# Fitting a minibinder to a PBECR4 domain

A protein surface rich in carboxylates and amides poses a chemical problem: its groups are already well served by water, and a binder must replace whatever hydrogen bonds it displaces. The site on this target, a PBECR4 domain-containing protein from Staphylococcaceae, mixed such groups with a few methionine, tyrosine and leucine side chains.

Target sequence: MNKYYIINSLNEIDLQMVVNDYLESFTKERLLIHTTYEKLKEFEIRFSKRDIHHLLGFHKVINKNNHATKTLQSILEGNLTIKEMRKHPNFGEIKNRLLNYNFLHKCFIDKKIKLCVIPKEKNKNPQKLEVVFIDHHNDIRMLLGLKMDCSKKYYVPATMYQMNDSSVYNRTKRTNITSIEWKPY

Starting binder, 63 residues: MTLEEAFAADGASPRYVRMLLRTMREYPNSPLGKLYRELEASGKPITYEEFEERRMARLAAAA

This is the structural model for those sequences.
Amino acid sequence: MNKYYIINSLNEIDLQMVVNDYLESFTKERLLIHTTYEKLKEFEIRFSKRDIHHLLGFHKVINKNNHATKTLQSILEGNLTIKEMRKHPNFGEIKNRLLNYNFLHKCFIDKKIKLCVIPKEKNKNPQKLEVVFIDHHNDIRMLLGLKMDCSKKYYVPATMYQMNDSSVYNRTKRTNITSIEWKPY
Amino acid sequence: MTLEEAFAADGASPRYVRMLLRTMREYPNSPLGKLYRELEASGKPITYEEFEERRMARLAAAA
Repeated sequence: MNKYYIINSLNEIDLQMVVNDYLESFTKERLLIHTTYEKLKEFEIRFSKRDIHHLLGFHKVINKNNHATKTLQSILEGNLTIKEMRKHPNFGEIKNRLLNYNFLHKCFIDKKIKLCVIPKEKNKNPQKLEVVFIDHHNDIRMLLGLKMDCSKKYYVPATMYQMNDSSVYNRTKRTNITSIEWKPY
Repeated sequence: MTLEEAFAADGASPRYVRMLLRTMREYPNSPLGKLYRELEASGKPITYEEFEERRMARLAAAA
């Protein structure tokens, strides 16, 4: 029984379904996370409509003059498809992000993420991420990194990608997640 | 039987069905929206699996 749109293979990726699923699954409510770390026992994540654009790397494979909103609208209208994206020489850079889109659902819809990284030292945090989620998905390790919003009140998704074995985040201490709750705005 | 009723009878979650219906209604001239209108006009019952097969076929033909 499908709770959300599932990507099984590259040739089957329907970008219209991806974007609509993202909007339905992540942008309608705010996310509240509790942890065992005394200095960050509770934090909020907000997913904006535009965040999926940079999380899936569309900016790397689309016309430089188009901003996120225009690109997402073209996808929603069925005017921009995976076929067009696959023609771009940079497509290989985003391929694994697209194939592993459901890492977001594993973490926050299925609530299967049990650990996070809350980096404490500057020299062990080269991307300056505030909270990092790392887990296996489809036989690879995926990373989702958060940054604090300029308001200082909540975190926003900043990056998502396949993590390599040399990443410093592989070796950084884990913090237990005790609950994951969706709350109305 | 509507598509909503057929999809629910096949065990698709209410949230997933809501997402599909929103997509088909908001973007009626998109490939997914056109498929929705064709199925409604036919009046023939369709399973979720048959819907997915037709959606996938349209995606492949566009490639």

All structures and binding outcomes here were computed, not measured.

At the start, the binder's second helix lay against the target's Gln16 to Glu24 stretch and the Tyr4 and Tyr5 of its N-terminal loop. The binder's fourth helix covered target Glu12, Asp14 and Met17. Each candidate was made from the best design so far, the incumbent, and compared with it. Replacements always refer to the binder.

## 1. Thr23Asn

With Thr23Asn applied, binding to the target was presumably maintained. On the second helix, Thr23 had packed against target Gln16 and Asn20 and hydrogen-bonded to the latter. Asparagine kept only the packing on Asn20, while binder Arg15 gained a hydrogen bond to the backbone of target Glu24. Loss and gain may have balanced, and the starting design remained the incumbent.

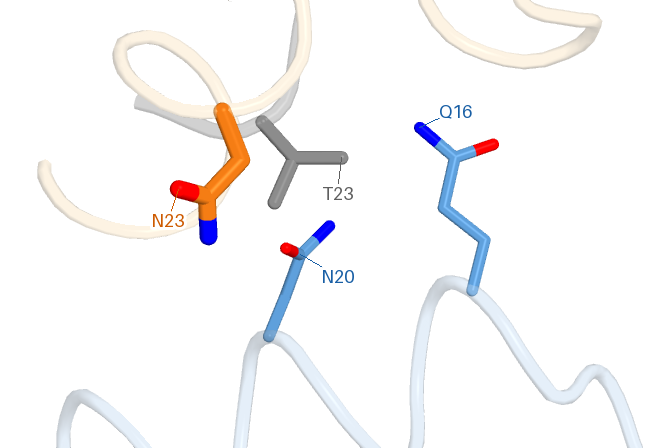
Thr23Asn beside target Gln16 and Asn20, with the old side chain gray, the new one orange and target residues blue. These views use one predicted model apiece and draw its polar contacts as dashes; only those that persist from model to model count as bonds in the text.

## 2. Leu59Phe/Ala63Val

According to the structural model, Leu59Phe/Ala63Val decreased binding. Phe59, on the fourth helix, kept leucine's contacts with target Glu12 and Asp14 and added Ile13. The terminal Val63 lost alanine's backbone hydrogen bond to target Lys83 and merely grazed Thr81 to Lys83. Either that loss or a poor fit of the ring between acidic residues could have been responsible. Neither replacement was kept.

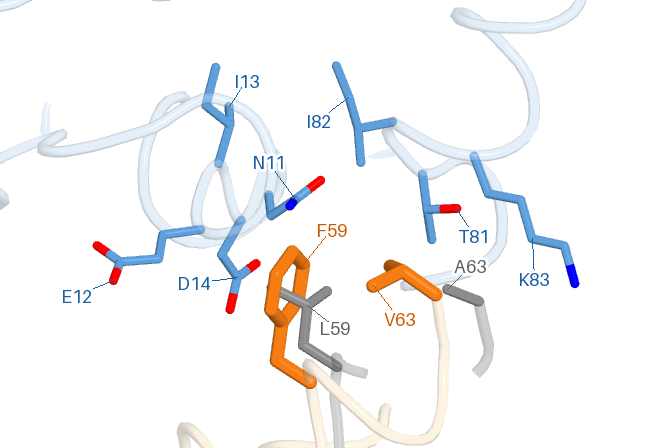
Leu59Phe/Ala63Val with target Asn11 to Asp14 and Thr81 to Lys83.

## 3. Ser30Tyr

For the Ser30Tyr candidate, predicted affinity fell sharply relative to the incumbent. Ser30, in the loop before the third helix, had hydrogen-bonded to target Gln16; with tyrosine there, the binder could not be reliably placed. Both residues carry a hydroxyl, but tyrosine holds it beyond a bulky ring, probably too far out for this bond. Serine stayed.

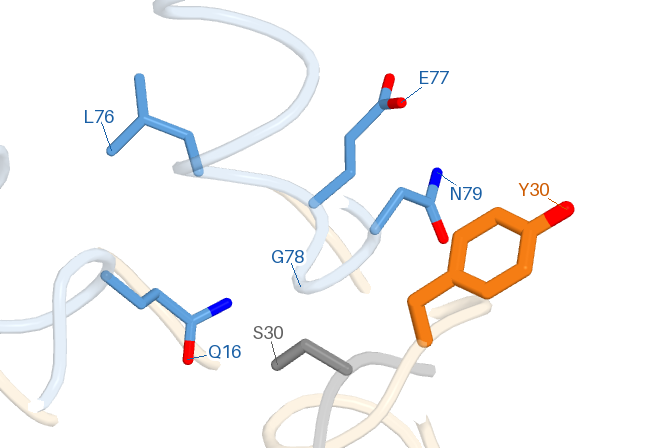
Ser30Tyr near target Gln16 and Leu76 to Asn79.

## 4. Ala12Val

With the incumbent as the baseline, Ala12Val raised predicted affinity. In the loop before the second helix, Ala12 had only brushed target Met1 and Asn2, whereas valine packed against Asn2. Its extra methyl groups plausibly closed a gap at the rim without burying a new polar group. This candidate became the incumbent.

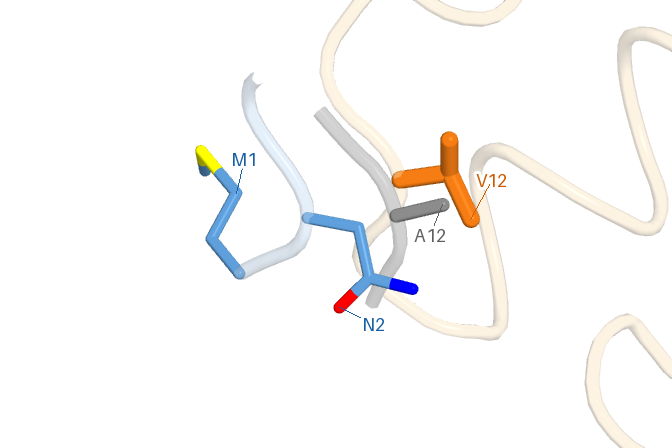
Ala12Val beside target Met1 and Asn2.

## 5. Met19Asn/Arg22His

With Met19Asn/Arg22His, the binder was expected to bind far less avidly. Both positions lay on the second helix. Met19 had spanned target Asn20, Asp21 and Glu24, but asparagine reached only Glu24. Arg22, although close to the target's like-charged Lys28, had formed a salt bridge with Glu24; the shorter, mostly neutral histidine made no lasting contact. The pair could not apportion the blame, and it was discarded.

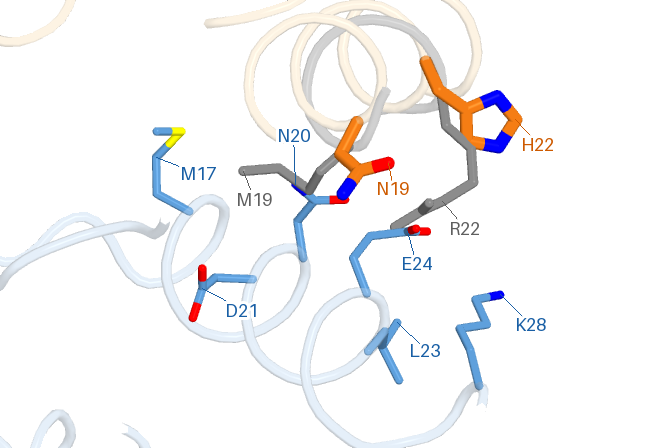
Met19Asn/Arg22His with target Asn20, Asp21, Glu24 and Lys28.

## 6. Met19Phe/Tyr48His/Arg55Lys/Met56Phe

Met19Phe/Tyr48His/Arg55Lys/Met56Phe against the incumbent gave a large predicted advantage to the incumbent, which stayed. No dependable complex emerged. Rigid rings had replaced flexible methionines at position 19, over target Asn20, Asp21 and Glu24, and at 56, against Glu12. On the fourth helix, Arg55 had paired with target Asp14 and packed on Met17, while Tyr48 had scarcely reached Asn2. Crowding was a possible cause, but no replacement was isolated.

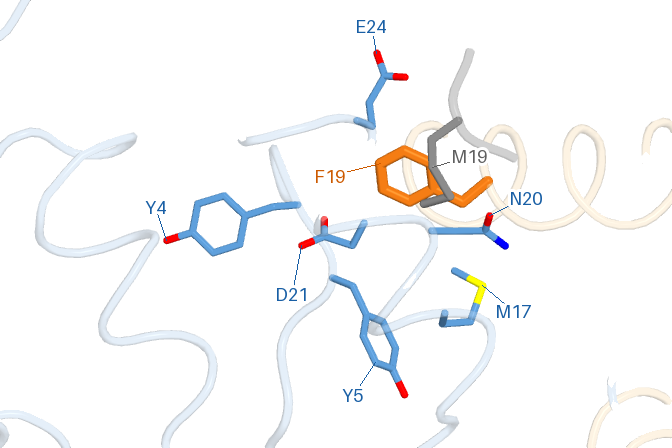
Met19Phe among target Tyr4, Tyr5, Met17, Asn20, Asp21 and Glu24.

## 7. Arg15Ile/Tyr16Gln/Leu32Arg/Ala62Pro

With Arg15Ile/Tyr16Gln/Leu32Arg/Ala62Pro applied, binding was presumably much reduced, and the model found no convincing placement. On the second helix, Arg15 had rested on target Glu24, and Tyr16 on Lys3, Tyr4, Tyr5 and Met17. Leu32, on the third, had packed against target Gln16. Ala62 had no persistent contact, though proline could have disturbed its helix. Losing the tyrosine's broad face was one plausible cause among several. All were dropped.

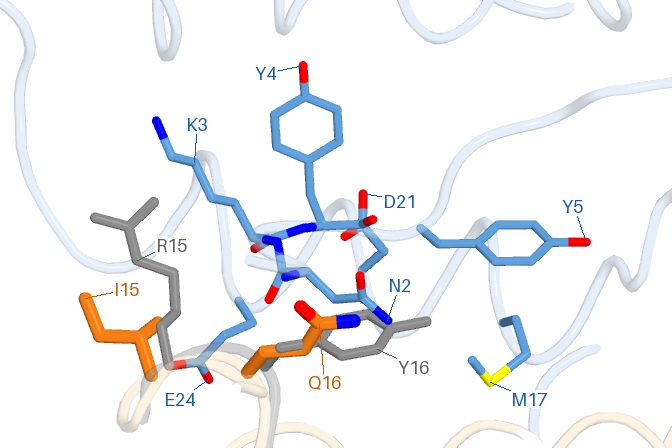
Tyr16Gln and Arg15Ile, with the candidate laid onto the earlier design's pose, near target Lys3, Tyr4, Tyr5, Met17 and Glu24.

## 8. Tyr16Phe/Arg18Lys/Met19Leu/Thr23Gln

According to the structural model, Tyr16Phe/Arg18Lys/Met19Leu/Thr23Gln greatly decreased binding. Along the second helix, Phe16 kept tyrosine's packing partners, Leu19 added target Met17, and Lys18 grazed Glu24, where arginine had made no stable contact. Gln23 traded threonine's hydrogen bond to target Asn20 for one to the Leu76 backbone. Binder Ser13, Arg15 and Leu32 also gained packing. These contacts did not explain the decline, and the incumbent stayed.

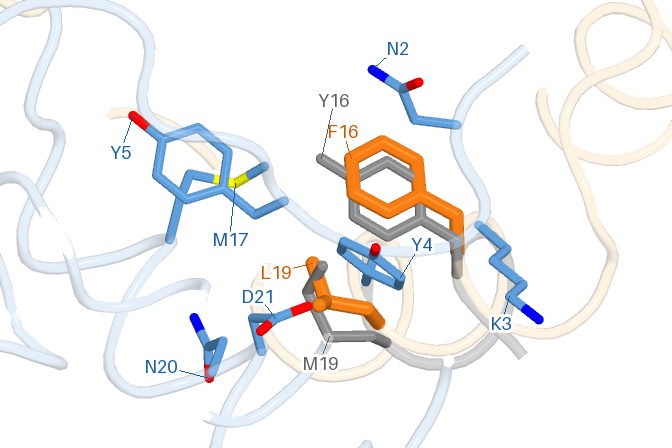
Tyr16Phe and Met19Leu with target Lys3, Tyr4, Tyr5, Met17, Asn20 and Asp21.

## 9. Val12Ile/Glu26Lys/Pro31Ile/Arg55Val

For the Val12Ile/Glu26Lys/Pro31Ile/Arg55Val candidate, predicted affinity fell steeply, and its position on the target became uncertain. Valine could not reproduce the salt bridge from Arg55 to target Asp14. Isoleucine added bulk at position 12, already against target Asn2, and at 31, where proline on the third helix had skimmed Gly78. Glu26 had lacked a regular partner. The cause remained unresolved, and nothing was carried forward.

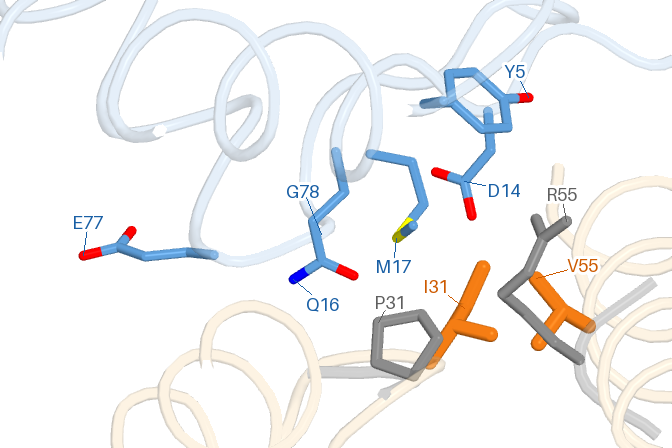
Arg55Val and Pro31Ile with target Asp14, Gln16, Met17 and Gly78.

## 10. Ser30Gln/Arg55Asn

With the incumbent as the baseline, Ser30Gln/Arg55Asn lowered predicted affinity severely, leaving no trustworthy complex. The replacements removed the serine that bonded to target Gln16 and the charge that paired with Asp14. Together with candidate 3, this suggested little room at position 30, although Asn55 could have contributed. The pair was rejected.

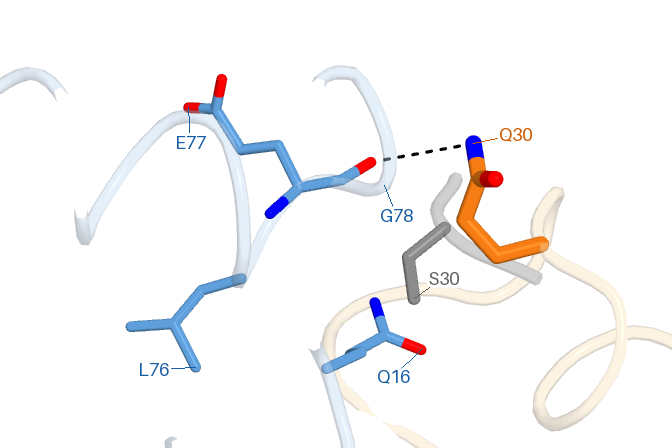
Ser30Gln near target Gln16, Leu76, Glu77 and Gly78.

## 11. Met19Asn/Thr23Asn

With Met19Asn/Thr23Asn, the model suggested that the binder may well have bound more avidly. Asn19 gave up some of methionine's packing but stayed against target Glu24 and hydrogen-bonded to the Asn20 backbone. Asn23 packed on Asn20 without threonine's hydrogen bond. Binder Ser13 and Leu32 gained packing on target Lys3 and Met17, respectively.

Short amides plausibly suited this polar stretch. Thr23Asn alone had been neutral in an earlier background, so the gain may have come from Asn19 or from the pairing. In hindsight, Arg22His became the likelier liability in candidate 5. Both asparagines entered the incumbent.

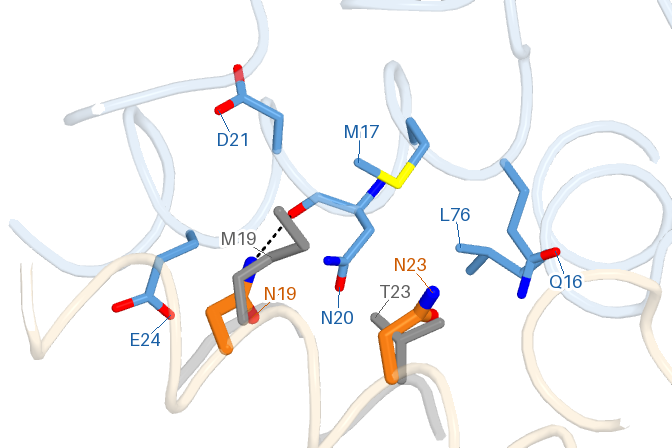
Met19Asn/Thr23Asn with target Gln16, Asn20, Asp21, Glu24 and Leu76.

## 12. Pro31Ala/Tyr48Phe/Glu52Gln/Arg55Val

Pro31Ala/Tyr48Phe/Glu52Gln/Arg55Val against the incumbent gave the predicted advantage to the candidate. Tyr48 had by now been hydrogen-bonding to target Asn2; phenylalanine instead packed on Tyr4 and Met17, good partners for a nonpolar ring. One turn along, Glu52 had made no consistent contact, but Gln52 packed on target Tyr5 and hydrogen-bonded to the Ile6 backbone. An amide can donate such a bond, whereas a carboxylate cannot. Val55 lost the salt bridge and the Met17 contact but packed on target Asp14. Ala31, like proline, only brushed Gln16.

Elsewhere, binder Asp10 gained a salt bridge, packing and a backbone hydrogen bond with target Lys3. Binder Ser13 and Tyr16 left Lys3, and Tyr16 stopped packing on Tyr5. No single replacement could claim the credit, but the Arg55 salt bridge was evidently dispensable in this setting. This candidate became the incumbent.

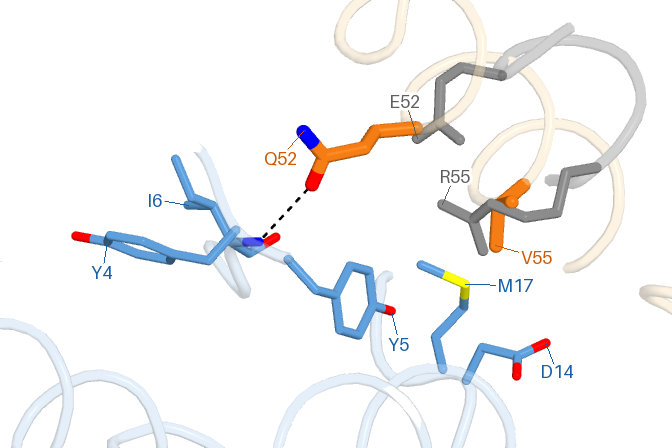
Arg55Val and Glu52Gln with target Tyr4, Tyr5, Ile6, Asp14 and Met17.

## 13. Ser13Glu/Phe51Leu

With Ser13Glu/Phe51Leu applied, binding was presumably greatly reduced, and no credible docking arrangement remained. Ser13, in the loop before the second helix, had hardly touched target Asn2, whereas Phe51, on the fourth helix, had packed against Met17. Aromatic rings pair well with methionine sulfur, and the smaller leucine may have left a gap. Neither replacement was retained.

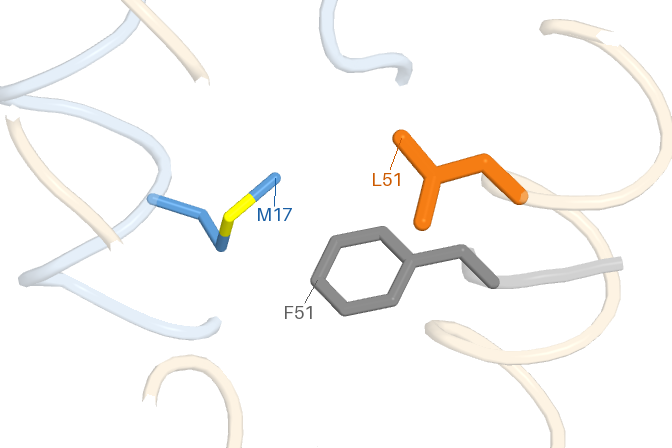
Phe51Leu beside target Met17.

## 14. Ser13Glu

According to the structural model, Ser13Glu left binding essentially unaffected. Glutamate packed on target Met1, and binder Val12 gained Lys3. In exchange, binder Gly11 lost its backbone hydrogen bond to target Lys3, Phe48 lost Met17, and Leu59 lost Ile13. Since glutamate alone was tolerated, Phe51Leu was the probable cause of the preceding decline. The incumbent stayed.

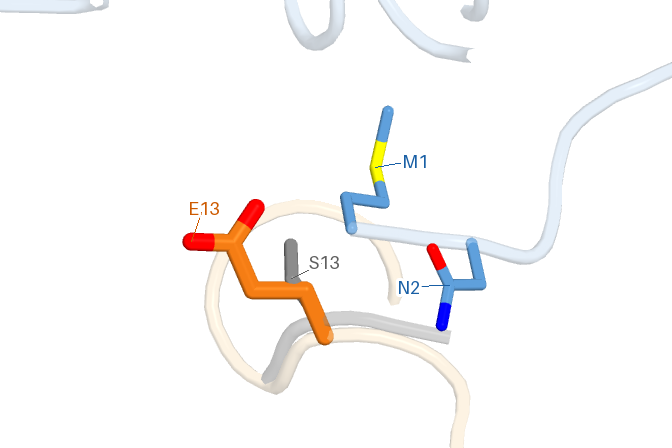
Ser13Glu beside target Met1 and Asn2.

## 15. Ala31Arg/Glu49Asp

For the Ala31Arg/Glu49Asp candidate, predicted affinity stayed about level. Arg31 only grazed target Asp14 and Gln16, adding little to alanine's light touch. On the fourth helix, Asp49 turned glutamate's marginal contact with target Lys3 into a salt bridge, while binder Phe48 lost Met17. Exposed ion pairs often yield little because water competes for both partners. The incumbent was unchanged.

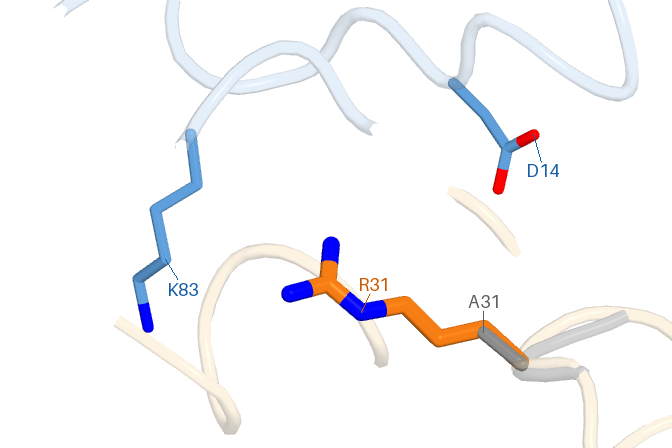
Ala31Arg near target Asp14 and Lys83.

## What the predictions favored

The best design was candidate 12, carrying Ala12Val/Met19Asn/Thr23Asn/Pro31Ala/Tyr48Phe/Glu52Gln/Arg55Val. Its interface was modelled with confidence, and it was predicted to bind far better than the start.

Final binder: MTLEEAFAADGVSPRYVRNLLRNMREYPNSALGKLYRELEASGKPITFEEFQERVMARLAAAA

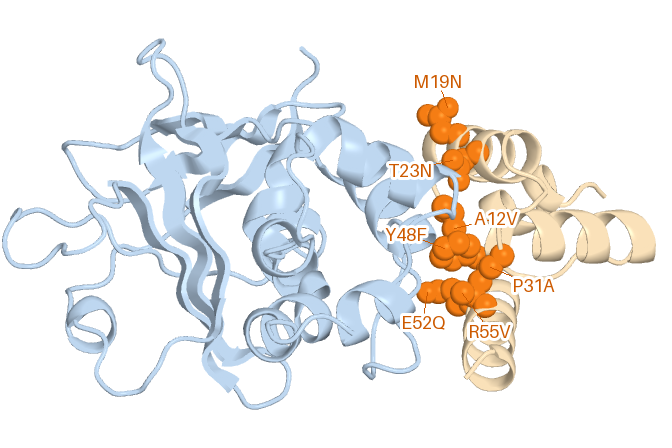
The final complex, with the target pale blue, the binder pale orange and side chains that differ from the start as orange spheres.

The predictions favored nonpolar cover for target Met17, supplied by binder Leu20, Leu32, Phe48 and Phe51, with the best evidence for the ring at 51. Binder Tyr16 combined packing on target Tyr4 with hydrogen bonds to Asp21 and the Tyr5 backbone, and Tyr27 lay against target Leu76 and Glu77 while bonding to Gln73.

Around this centre, they favored compact or neutral polar side chains. In the final model, binder Asn19 bonded to target Glu24, Asn23 to Gln16, Asn20 and the Leu76 backbone, Ser30 to Gln16, and Gln52 to the Ile6 backbone. Binder Asp10 and Arg15 paired with target Lys3 and Glu24, respectively. Aliphatic residues suited the rim, with valine at binder positions 12 and 55 and leucine at 59.

The clearest things to avoid were bulk at binder position 30 and loss of the ring at 51; histidine at 22 was also suspect. Extra contacts and salt bridges did not by themselves ensure stronger predicted binding, and replacements such as Met19Asn and Arg55Val had to be judged with their companions.